Side-chain edits in a nanobody directed at a seryl-tRNA synthetase-related protein

The target was a bacterial protein from Clostridiaceae related to seryl-tRNA synthetase, possibly a single domain of it.

Target sequence: MKPKDQEVTYQIVKSLQVLSANDRGWTKEVNLVSWNGREPRIDIREWNHELNRMSKGMTLTREEATLLFKALQEHLEA

Starting nanobody, numbered sequentially along the chain: QVQLVESGGGSAQPGGSLRLSCAVSGSIIRVIYAGWFRQAPGKQRELVARIFNQIPKINYADSVKGRFTISRDNGWNTVYLQSNSLKPEDSAVYYCNVILQNLITGGINNYWGQGTQVTVSS

Computed backbone of the complex, before any changes:
């Protein structure tokens, strides 16, 4: 009997932005995601919602997201 | 509660046209993207067209490019498929597909209609 309690769970708590999509149903998205029932964090990854699949991605703390925002603002406004 | 209601299917002669509609209803939702798929007997369900809300992208299957057009109204209450220059090979059950967010819970869910038959005489 193999335990199933080690599977990763998630909930997309809020959709923030679809950044891009390909022709096969994969979207690159910025969301708030709760992993394993934990406090939601900013998450950047690709999703295929038609197939219920996801890519590798990055989760950001509030502090990391703040630094990323500042860096992007300075670069894009320069 | 989200509901998808498809309409506009039926019979056509080769070279004819049909306009499929998918009415999307529900409280406090936002459509992320929507599409049309089709399935003929003995075949796998295949993408026909997909349209996105937040980016200016539309996908078409190669077999329908130039003949079919996906669109939607401004409020995303209805998604359309204008199917022109129909061929017998276009005969299938057509399904509306909508990816949407519940704005109360935040959840993103995939919804499918029950399908509408398109039959193009040979």
């Amino acid at each position: 009997m193999k335990p199933k309690d080690q599977e990763v769970t998630y909930q997309i708590v809020k959709s923030l932005q679809v950044l891009s999509a390909n022709d096969r149903g994969w979207t690159k998205e910025v969301n708030l995601v709760s992993w394993n029932g934990r406090e939601p964090r900013i998450d950047i990854r690709e999703w295929n919602h038609e197939l219920n699949r996801m890519s590798k991605g990055m989760t950001l703390t509030r502090e990391e997201a703040t630094l990323l925002f500042k860096a992007l603002q300075e670069h894009l406004e320069a | 509660q989200v509901q998808l209601v498809e309409s506009g299917g039926g019979s056509a002669q080769p070279g004819g046209s049909l306009r499929l509609s998918c009415a999307v209803s529900g409280s406090i939702i936002r459509v992320i993207y929507a599409g049309w798929f089709r399935q003929a007997p003995g075949k796998q369900r295949e993408l026909v067209a997909r349209i996105f809300n937040q980016i200016p992208k539309i996908n078409y299957a190669d077999s329908v490019k130039g003949r079919f057009t996906i669109s939607r109204d401004n409020g995303w209450n209805t998604v359309y498929l204008q199917s022109n220059s129909l061929k017998p090979e276009d005969s299938a059950v057509y399904y509306c597909n909508v990816i949407l967010q519940n704005l109360i819970t935040g959840g993103i869910n995939n919804y499918w209609g029950q399908g509408t038959q398109v039959t193009v005489s040979s």

All structures and binding outcomes described here were computed rather than measured.

The first candidate carried Gly106His+Asn109Asp in the binder's CDR3. Gly106 had only grazed target Ile12, Val13 and Lys14, and Asn109 had no lasting contact. Against the starting design, the pair likely won on binding, and it became the baseline. His106 packed on target Val13 and hydrogen-bonded to its backbone, while Asp109 stayed clear. This suggested that histidine supplied the gain, although neither edit was tested alone.

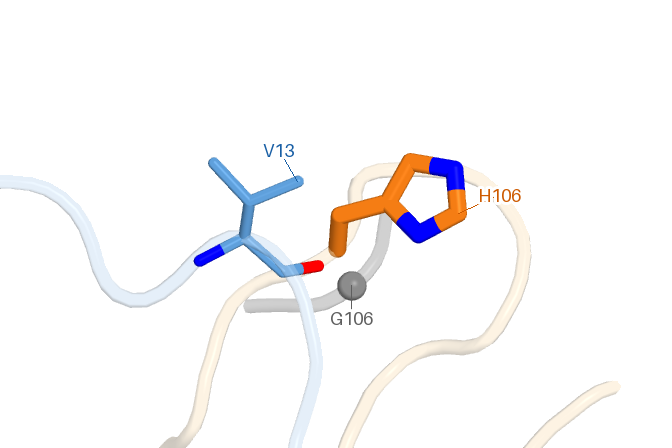
Gly106His beside target Val13, with the old side chain gray, the new one orange and target residues blue. Here and below, any dashes link polar atoms that lie close in one sampled model; the text goes by what most predictions agree on, which may be fewer bonds.

The next candidate combined Gln54Tyr in CDR2 with Ile108Leu in CDR3. Gln54 had packed on target Gln17 and hydrogen-bonded to the backbone of Leu16 and Val18, while Ile108 rested on target Ile12 and His49. Binding probably deteriorated sharply. No reliable bound arrangement emerged. Tyrosine may have been unable to replace the amide's hydrogen bonds, but the edits' effects could not be separated.

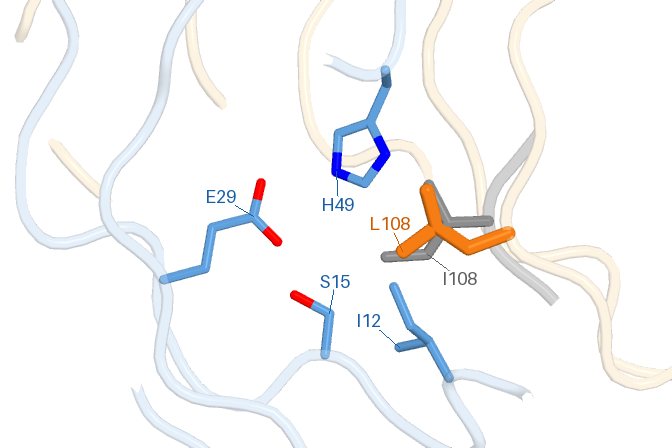
Ile108Leu with target Ile12, Ser15, Glu29 and His49.

Arg50Glu reversed the charge of a CDR2 residue that formed a salt bridge with target Glu50. Predicted affinity worsened greatly, and the binder could not be placed with confidence. The likely reason was that an attractive ion pair had become two repelling carboxylates.

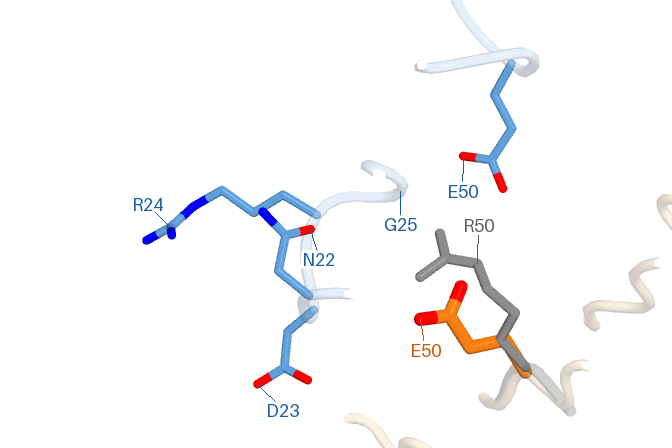
Arg50Glu laid onto the baseline pose, with target Asn22, Asp23, Arg24, Gly25 and Glu50.

Ile108Asn put an amide in place of the CDR3 side chain lying on target Ile12 and His49. Modelled binding went down steeply. Asn108 held no steady contact, and new packing of binder Ile32 on target Ser15 did not compensate. The site appeared to need a nonpolar side chain.

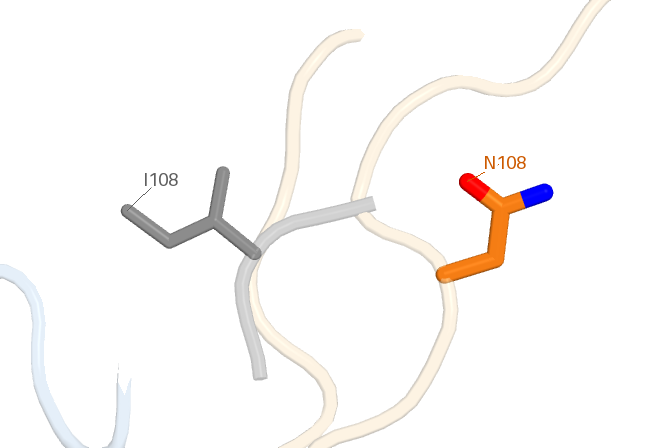
Ile108Asn, with the old binder laid onto the new pose and no target residue close enough to be drawn.

Tyr33Phe+Asn110Phe altered CDR1 and CDR3. Tyr33 had packed on target Thr27, and Asn110 had hydrogen-bonded to the backbone of target His49. So edited, the binder was expected to bind much less strongly, and it found no convincing pose. Either the missing hydroxyl at position 33 or the bulky ring at 110 could have been responsible.

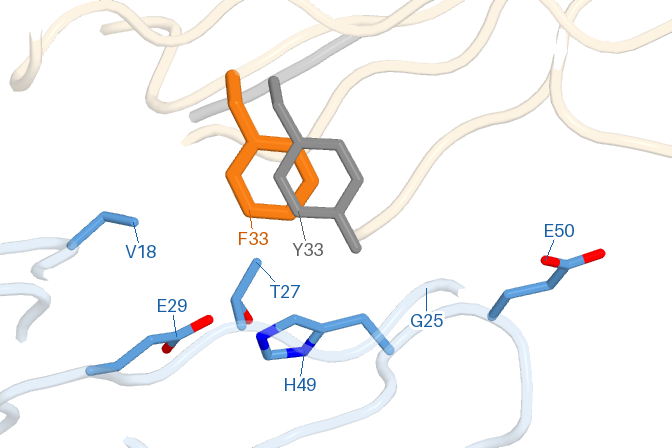
Tyr33Phe with target Val18, Gly25, Thr27, Glu29, His49 and Glu50.

Asn97Tyr enlarged a CDR3 residue that only brushed target Glu50. In silico, it looked like a downgrade. Tyr97 packed on and hydrogen-bonded to that glutamate, and binder Arg50, Gln101 and Thr105 gained hydrogen bonds, while Gln101 lost its packing on target Ser15. With so much apparently gained, the contacts did not readily explain the result.

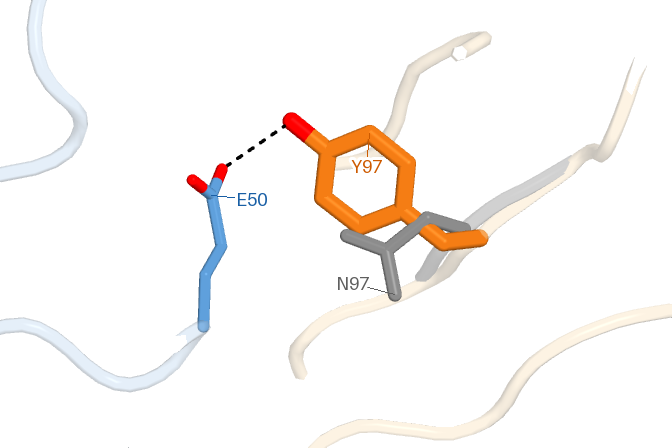
Asn97Tyr beside target Glu50.

Ile108Ser shortened the CDR3 side chain packed against target Ile12 and His49. Against the baseline, it likely lost by a wide margin. Ser108 still touched Ile12 and formed a backbone hydrogen bond with it, but no longer reached His49. Binder His106 lost its bond to target Val13, and new packing by binder Ile32, Phe52 and Trp112 did not compensate. As with asparagine, the loss of hydrophobic bulk was the probable cause.

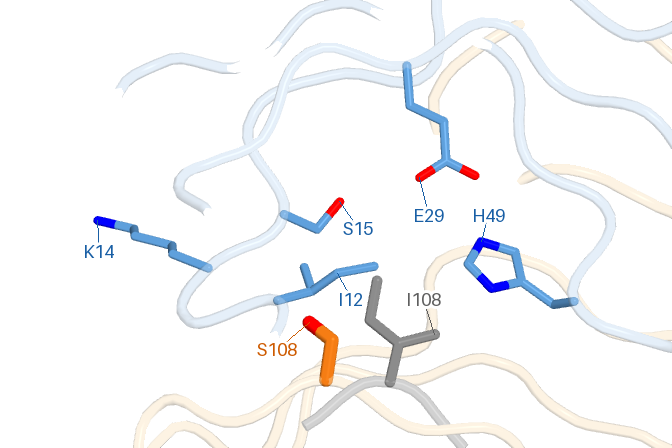
Ile108Ser with target Ile12, Lys14, Ser15, Glu29 and His49.

Ile32Gly+Ile99Ser replaced isoleucines in CDR1 and CDR3. Ile32 had lightly touched target Ser15 and Val18, and Ile99 had packed on target His49. Binding probably deteriorated severely, with no dependable model of the complex. Both edits removed nonpolar surface, and glycine may also have loosened CDR1.

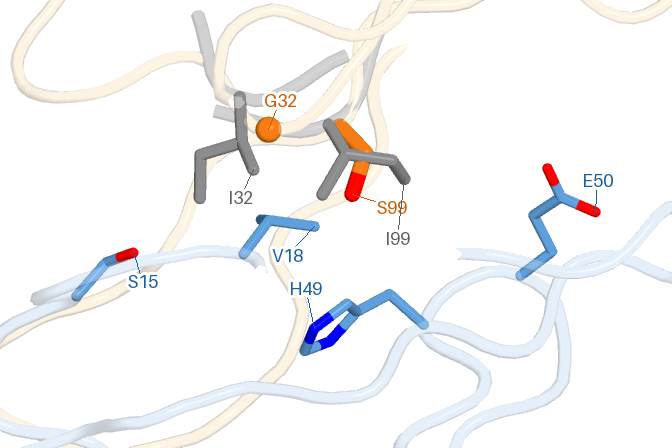
Ile32Gly+Ile99Ser laid onto the baseline pose, with target Ser15, Val18, His49 and Glu50.

Gln54Leu+Ile55Leu changed neighbors in CDR2. Gln54 had packed and hydrogen-bonded along target Leu16 to Val18, and Ile55 had lain on target Val18 and Ser20. Computed affinity worsened markedly, and the pose became uncertain. Leucine's side chain cannot hydrogen-bond to a strand edge, a plausible cost at position 54, though the altered branching at 55 may also have mattered.

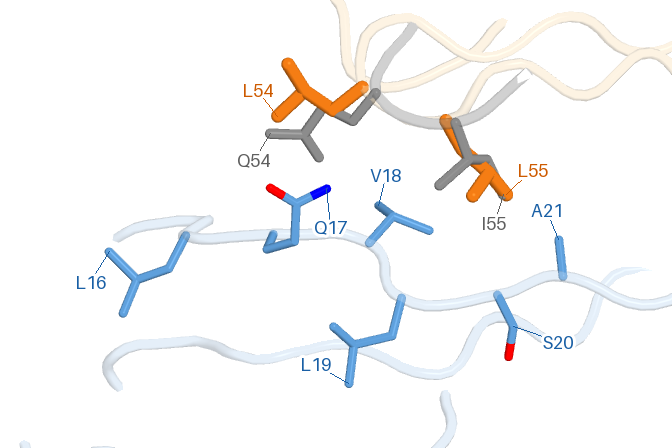
Gln54Leu+Ile55Leu along target Leu16 to Ala21.

Ile99Asp+Ile108Leu edited the CDR3 isoleucines that shared target His49, with Ile108 also touching target Ile12. Predicted binding went far down, and no trustworthy pose remained. Aspartate would have put a negative charge at a nonpolar contact near target Glu50, but its effect was not isolated.

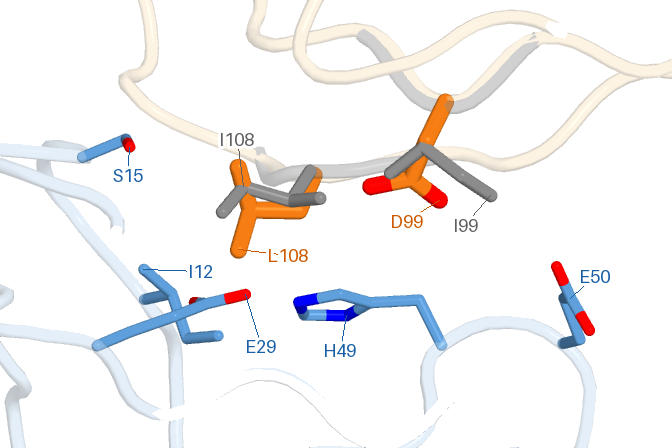
Ile99Asp+Ile108Leu laid onto the baseline pose, with target Ile12, Ser15, Glu29, His49 and Glu50.

Gly107Asp+Ile108Leu changed adjacent CDR3 residues. Gly107 had skimmed target Ile12, and Ile108 had packed on that residue and target His49. This binder was expected to bind less strongly. Asp107 hydrogen-bonded to target Gln11 and Leu108 kept both packing partners, but binder Gln101 lost its packing on target Ser15. Leucine could evidently occupy the site, so it probably did not alone explain the earlier lost poses.

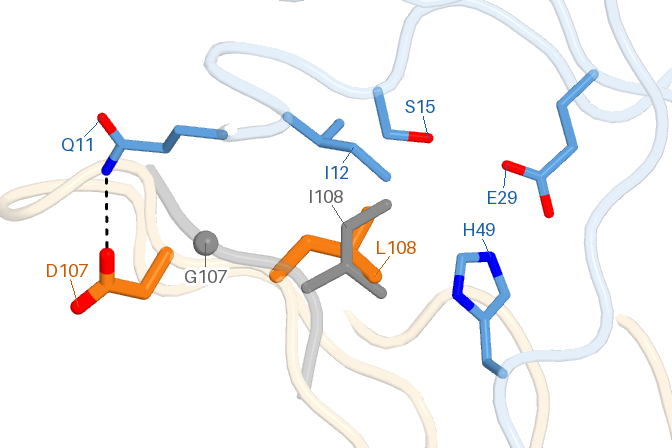
Gly107Asp+Ile108Leu with target Gln11, Ile12, Ser15, Glu29 and His49.

Ile55Leu+Gly107Asn paired edits in CDR2 and CDR3. Ile55 had packed on target Val18 and Ser20, while Gly107 sat at the fringe of target Ile12. The calculation pointed to a major downgrade and gave no settled binding mode. Leucine may have fitted the strand poorly, or asparagine may have strained the loop.

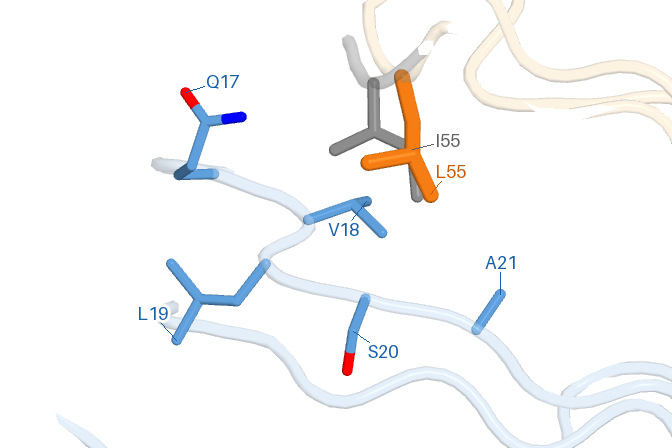
Ile55Leu along target Gln17 to Ala21.

Gln101Phe replaced a CDR3 amide that packed on target Lys14 and Ser15 and hydrogen-bonded to the backbone of Val13 and Ser15. Against the baseline, it likely won on binding, and it was carried forward. Phe101 gave up those hydrogen bonds but lay across target Val13, Lys14 and Ser15. Binder Thr105 and His106 gained backbone hydrogen bonds to target Gln11, and binder Arg50 bonded to the backbone of target Asp23. The broad ring probably covered the strand better and helped seat the loop.

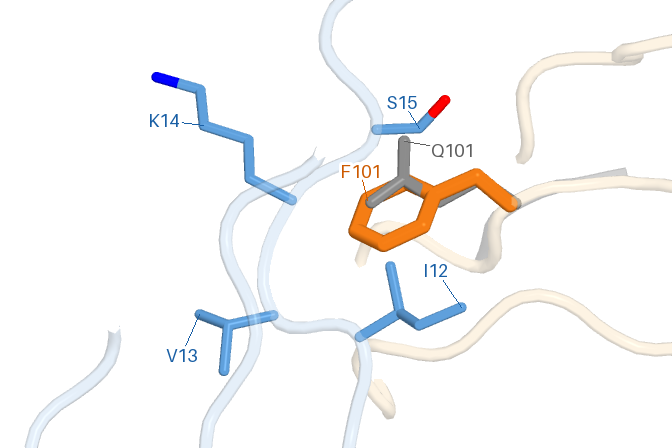
Gln101Phe with target Ile12, Val13, Lys14 and Ser15.

Ile99Val trimmed one carbon from the CDR3 side chain resting on target His49. Binding probably deteriorated. Val99 still packed on His49, but binder Arg50 lost its hydrogen bond to target Asp23. A looser fit was possible, though the contacts offered no firm explanation.

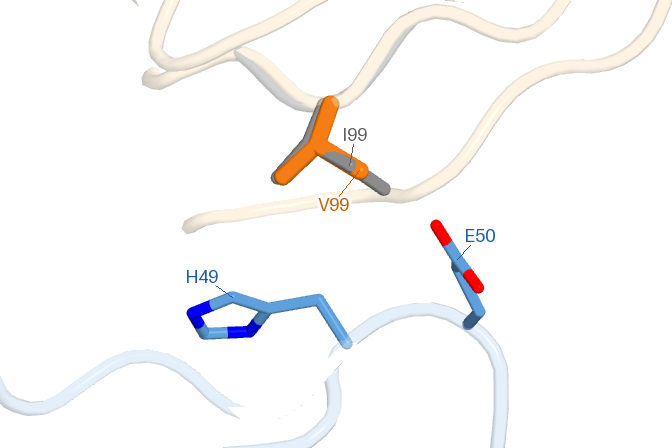
Ile99Val with target His49 and Glu50.

Ile99Val+Asn110Ala combined the same CDR3 trim with a smaller residue at position 110. Ile99 had packed on target His49, while Asn110 by now only grazed target His49 and Glu50. Predicted affinity improved, and the pair entered the baseline. Val99 kept its packing and Ala110 remained peripheral. Binder Tyr33 gained a hydrogen bond to target Glu50, while binder Arg50 and His106 lost theirs to target Asp23 and Gln11. Since valine alone had fared worse, the benefit appeared to depend on alanine, perhaps through removal of a poorly satisfied amide.

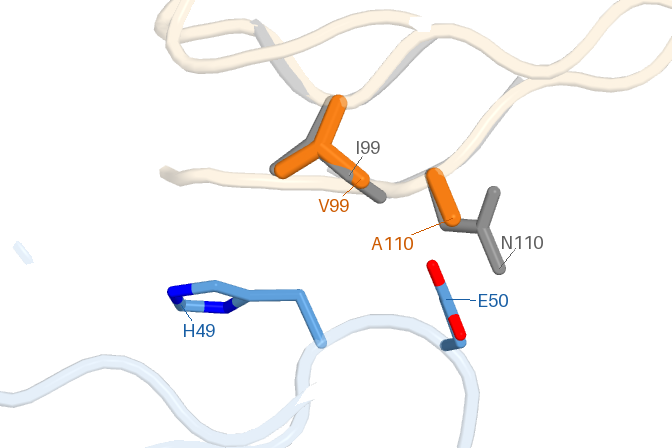
Ile99Val+Asn110Ala with target His49 and Glu50.

Phe101Leu+Gly107Asn changed CDR3 where it met the target's strand. Phe101 had covered target Ile12 through Ser15, and Gly107 had shared a backbone hydrogen bond with Ile12. Modelled binding went down heavily. Leu101 reached only target Lys14 and Ser15, and Asn107 merely brushed target Tyr10 and Ile12. The backbone bond to Ile12 passed to binder His106, and binder Asn59 lost its packing on target Asp23. Reduced coverage and a shifted loop may both have contributed.

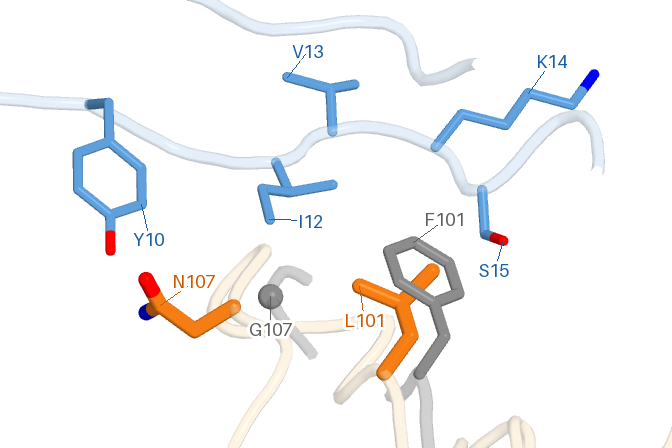
Phe101Leu+Gly107Asn with target Tyr10 and Ile12 to Ser15.

Phe52Tyr+Gly107Ser introduced hydroxyls in CDR2 and CDR3. Phe52 had packed on target Ala21 and Thr27, and Gly107 had paired with the backbone of target Ile12. The edited binder was predicted to bind less strongly. Tyr52 kept its packing and hydrogen-bonded to the backbone of target Asn22, and binder His106 bonded to target Val13. Ser107, however, lost the backbone pairing, as asparagine had, suggesting that glycine let the loop approach the strand most closely.

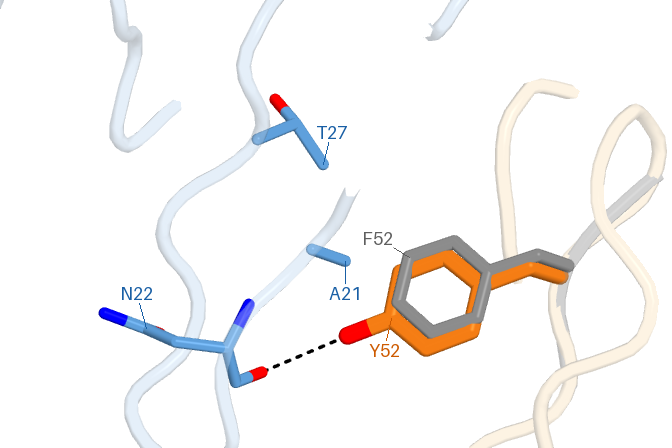
Phe52Tyr with target Ala21, Asn22 and Thr27.

Phe101Gln restored the original CDR3 residue in place of the ring spanning target Ile12 to Ser15. In silico, this looked like a large downgrade. Gln101 recovered its hydrogen bonds to target Val13 and Ser15, and binder His106 also bonded to Val13, but packing at position 101 shrank to target Lys14 and Ser15. Binder Tyr33 and Gly107 lost hydrogen bonds, and binder Asn59 lost packing. The reversal supported the inference that aromatic coverage outweighed the amide's bonds.

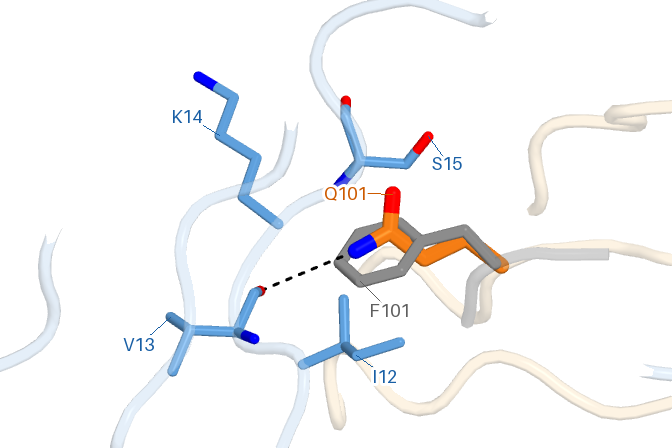
Phe101Gln with target Ile12, Val13, Lys14 and Ser15.

Arg50Ser+Phe52His altered the CDR2 residues that had, respectively, formed the salt bridge to target Glu50 and packed on target Ala21 and Thr27. Against the baseline, the pair likely lost badly, and no credible pose was found. Loss of the salt bridge fitted the earlier Arg50Glu result, although the smaller, more polar ring may have added to the cost.

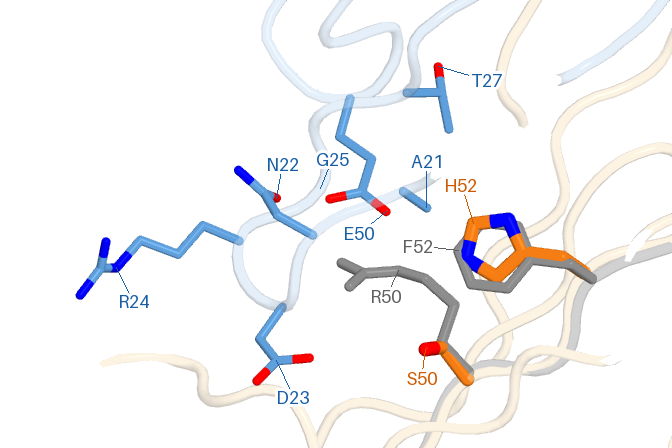
Arg50Ser+Phe52His laid onto the baseline pose, with target Ala21 to Gly25, Thr27 and Glu50.

The best design overall carried Ile99Val+Gln101Phe+Gly106His+Asn109Asp+Asn110Ala, all in CDR3. It was predicted to bind far better than the starting nanobody, with a confidently modelled interface.

Its sequence was: QVQLVESGGGSAQPGGSLRLSCAVSGSIIRVIYAGWFRQAPGKQRELVARIFNQIPKINYADSVKGRFTISRDNGWNTVYLQSNSLKPEDSAVYYCNVVLFNLITHGIDAYWGQGTQVTVSS

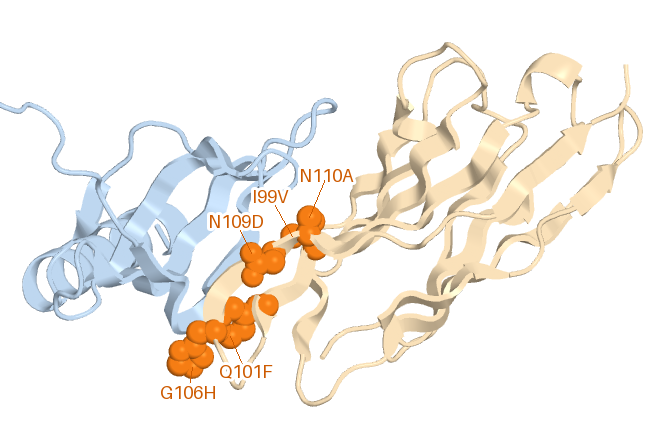
The whole final complex, with the target pale blue, the binder pale orange and side chains that differ from the start as orange spheres.

Along target Gln11 to Ser15, the predictions favored an aromatic ring at binder position 101, histidine at 106 and glycine at 107 for close backbone pairing. They favored isoleucine at binder position 108 against target Ile12 and His49, and a branched nonpolar residue at 99 against His49, with valine succeeding only alongside Ala110. Around target Glu50, they favored keeping the positive charge of binder Arg50, with Tyr33 and framework Phe37 beside it.

The preferred models also retained binder Gln54 and Ile55 against target Gln17, Val18 and Ser20, and binder Phe52 against target Ala21 and Thr27, although these were edited only in pairs. Binder Arg30 at target Ser15, and binder Lys57 and Asn59 at target Asp23, contributed contacts but were never varied. The predictions most clearly disfavored an acid at binder position 50 and small polar residues at 108. Candidates that replaced Gly107, enlarged Asn97 or made position 99 polar also fared worse, and an added hydrogen bond was by itself a poor guide to predicted improvement.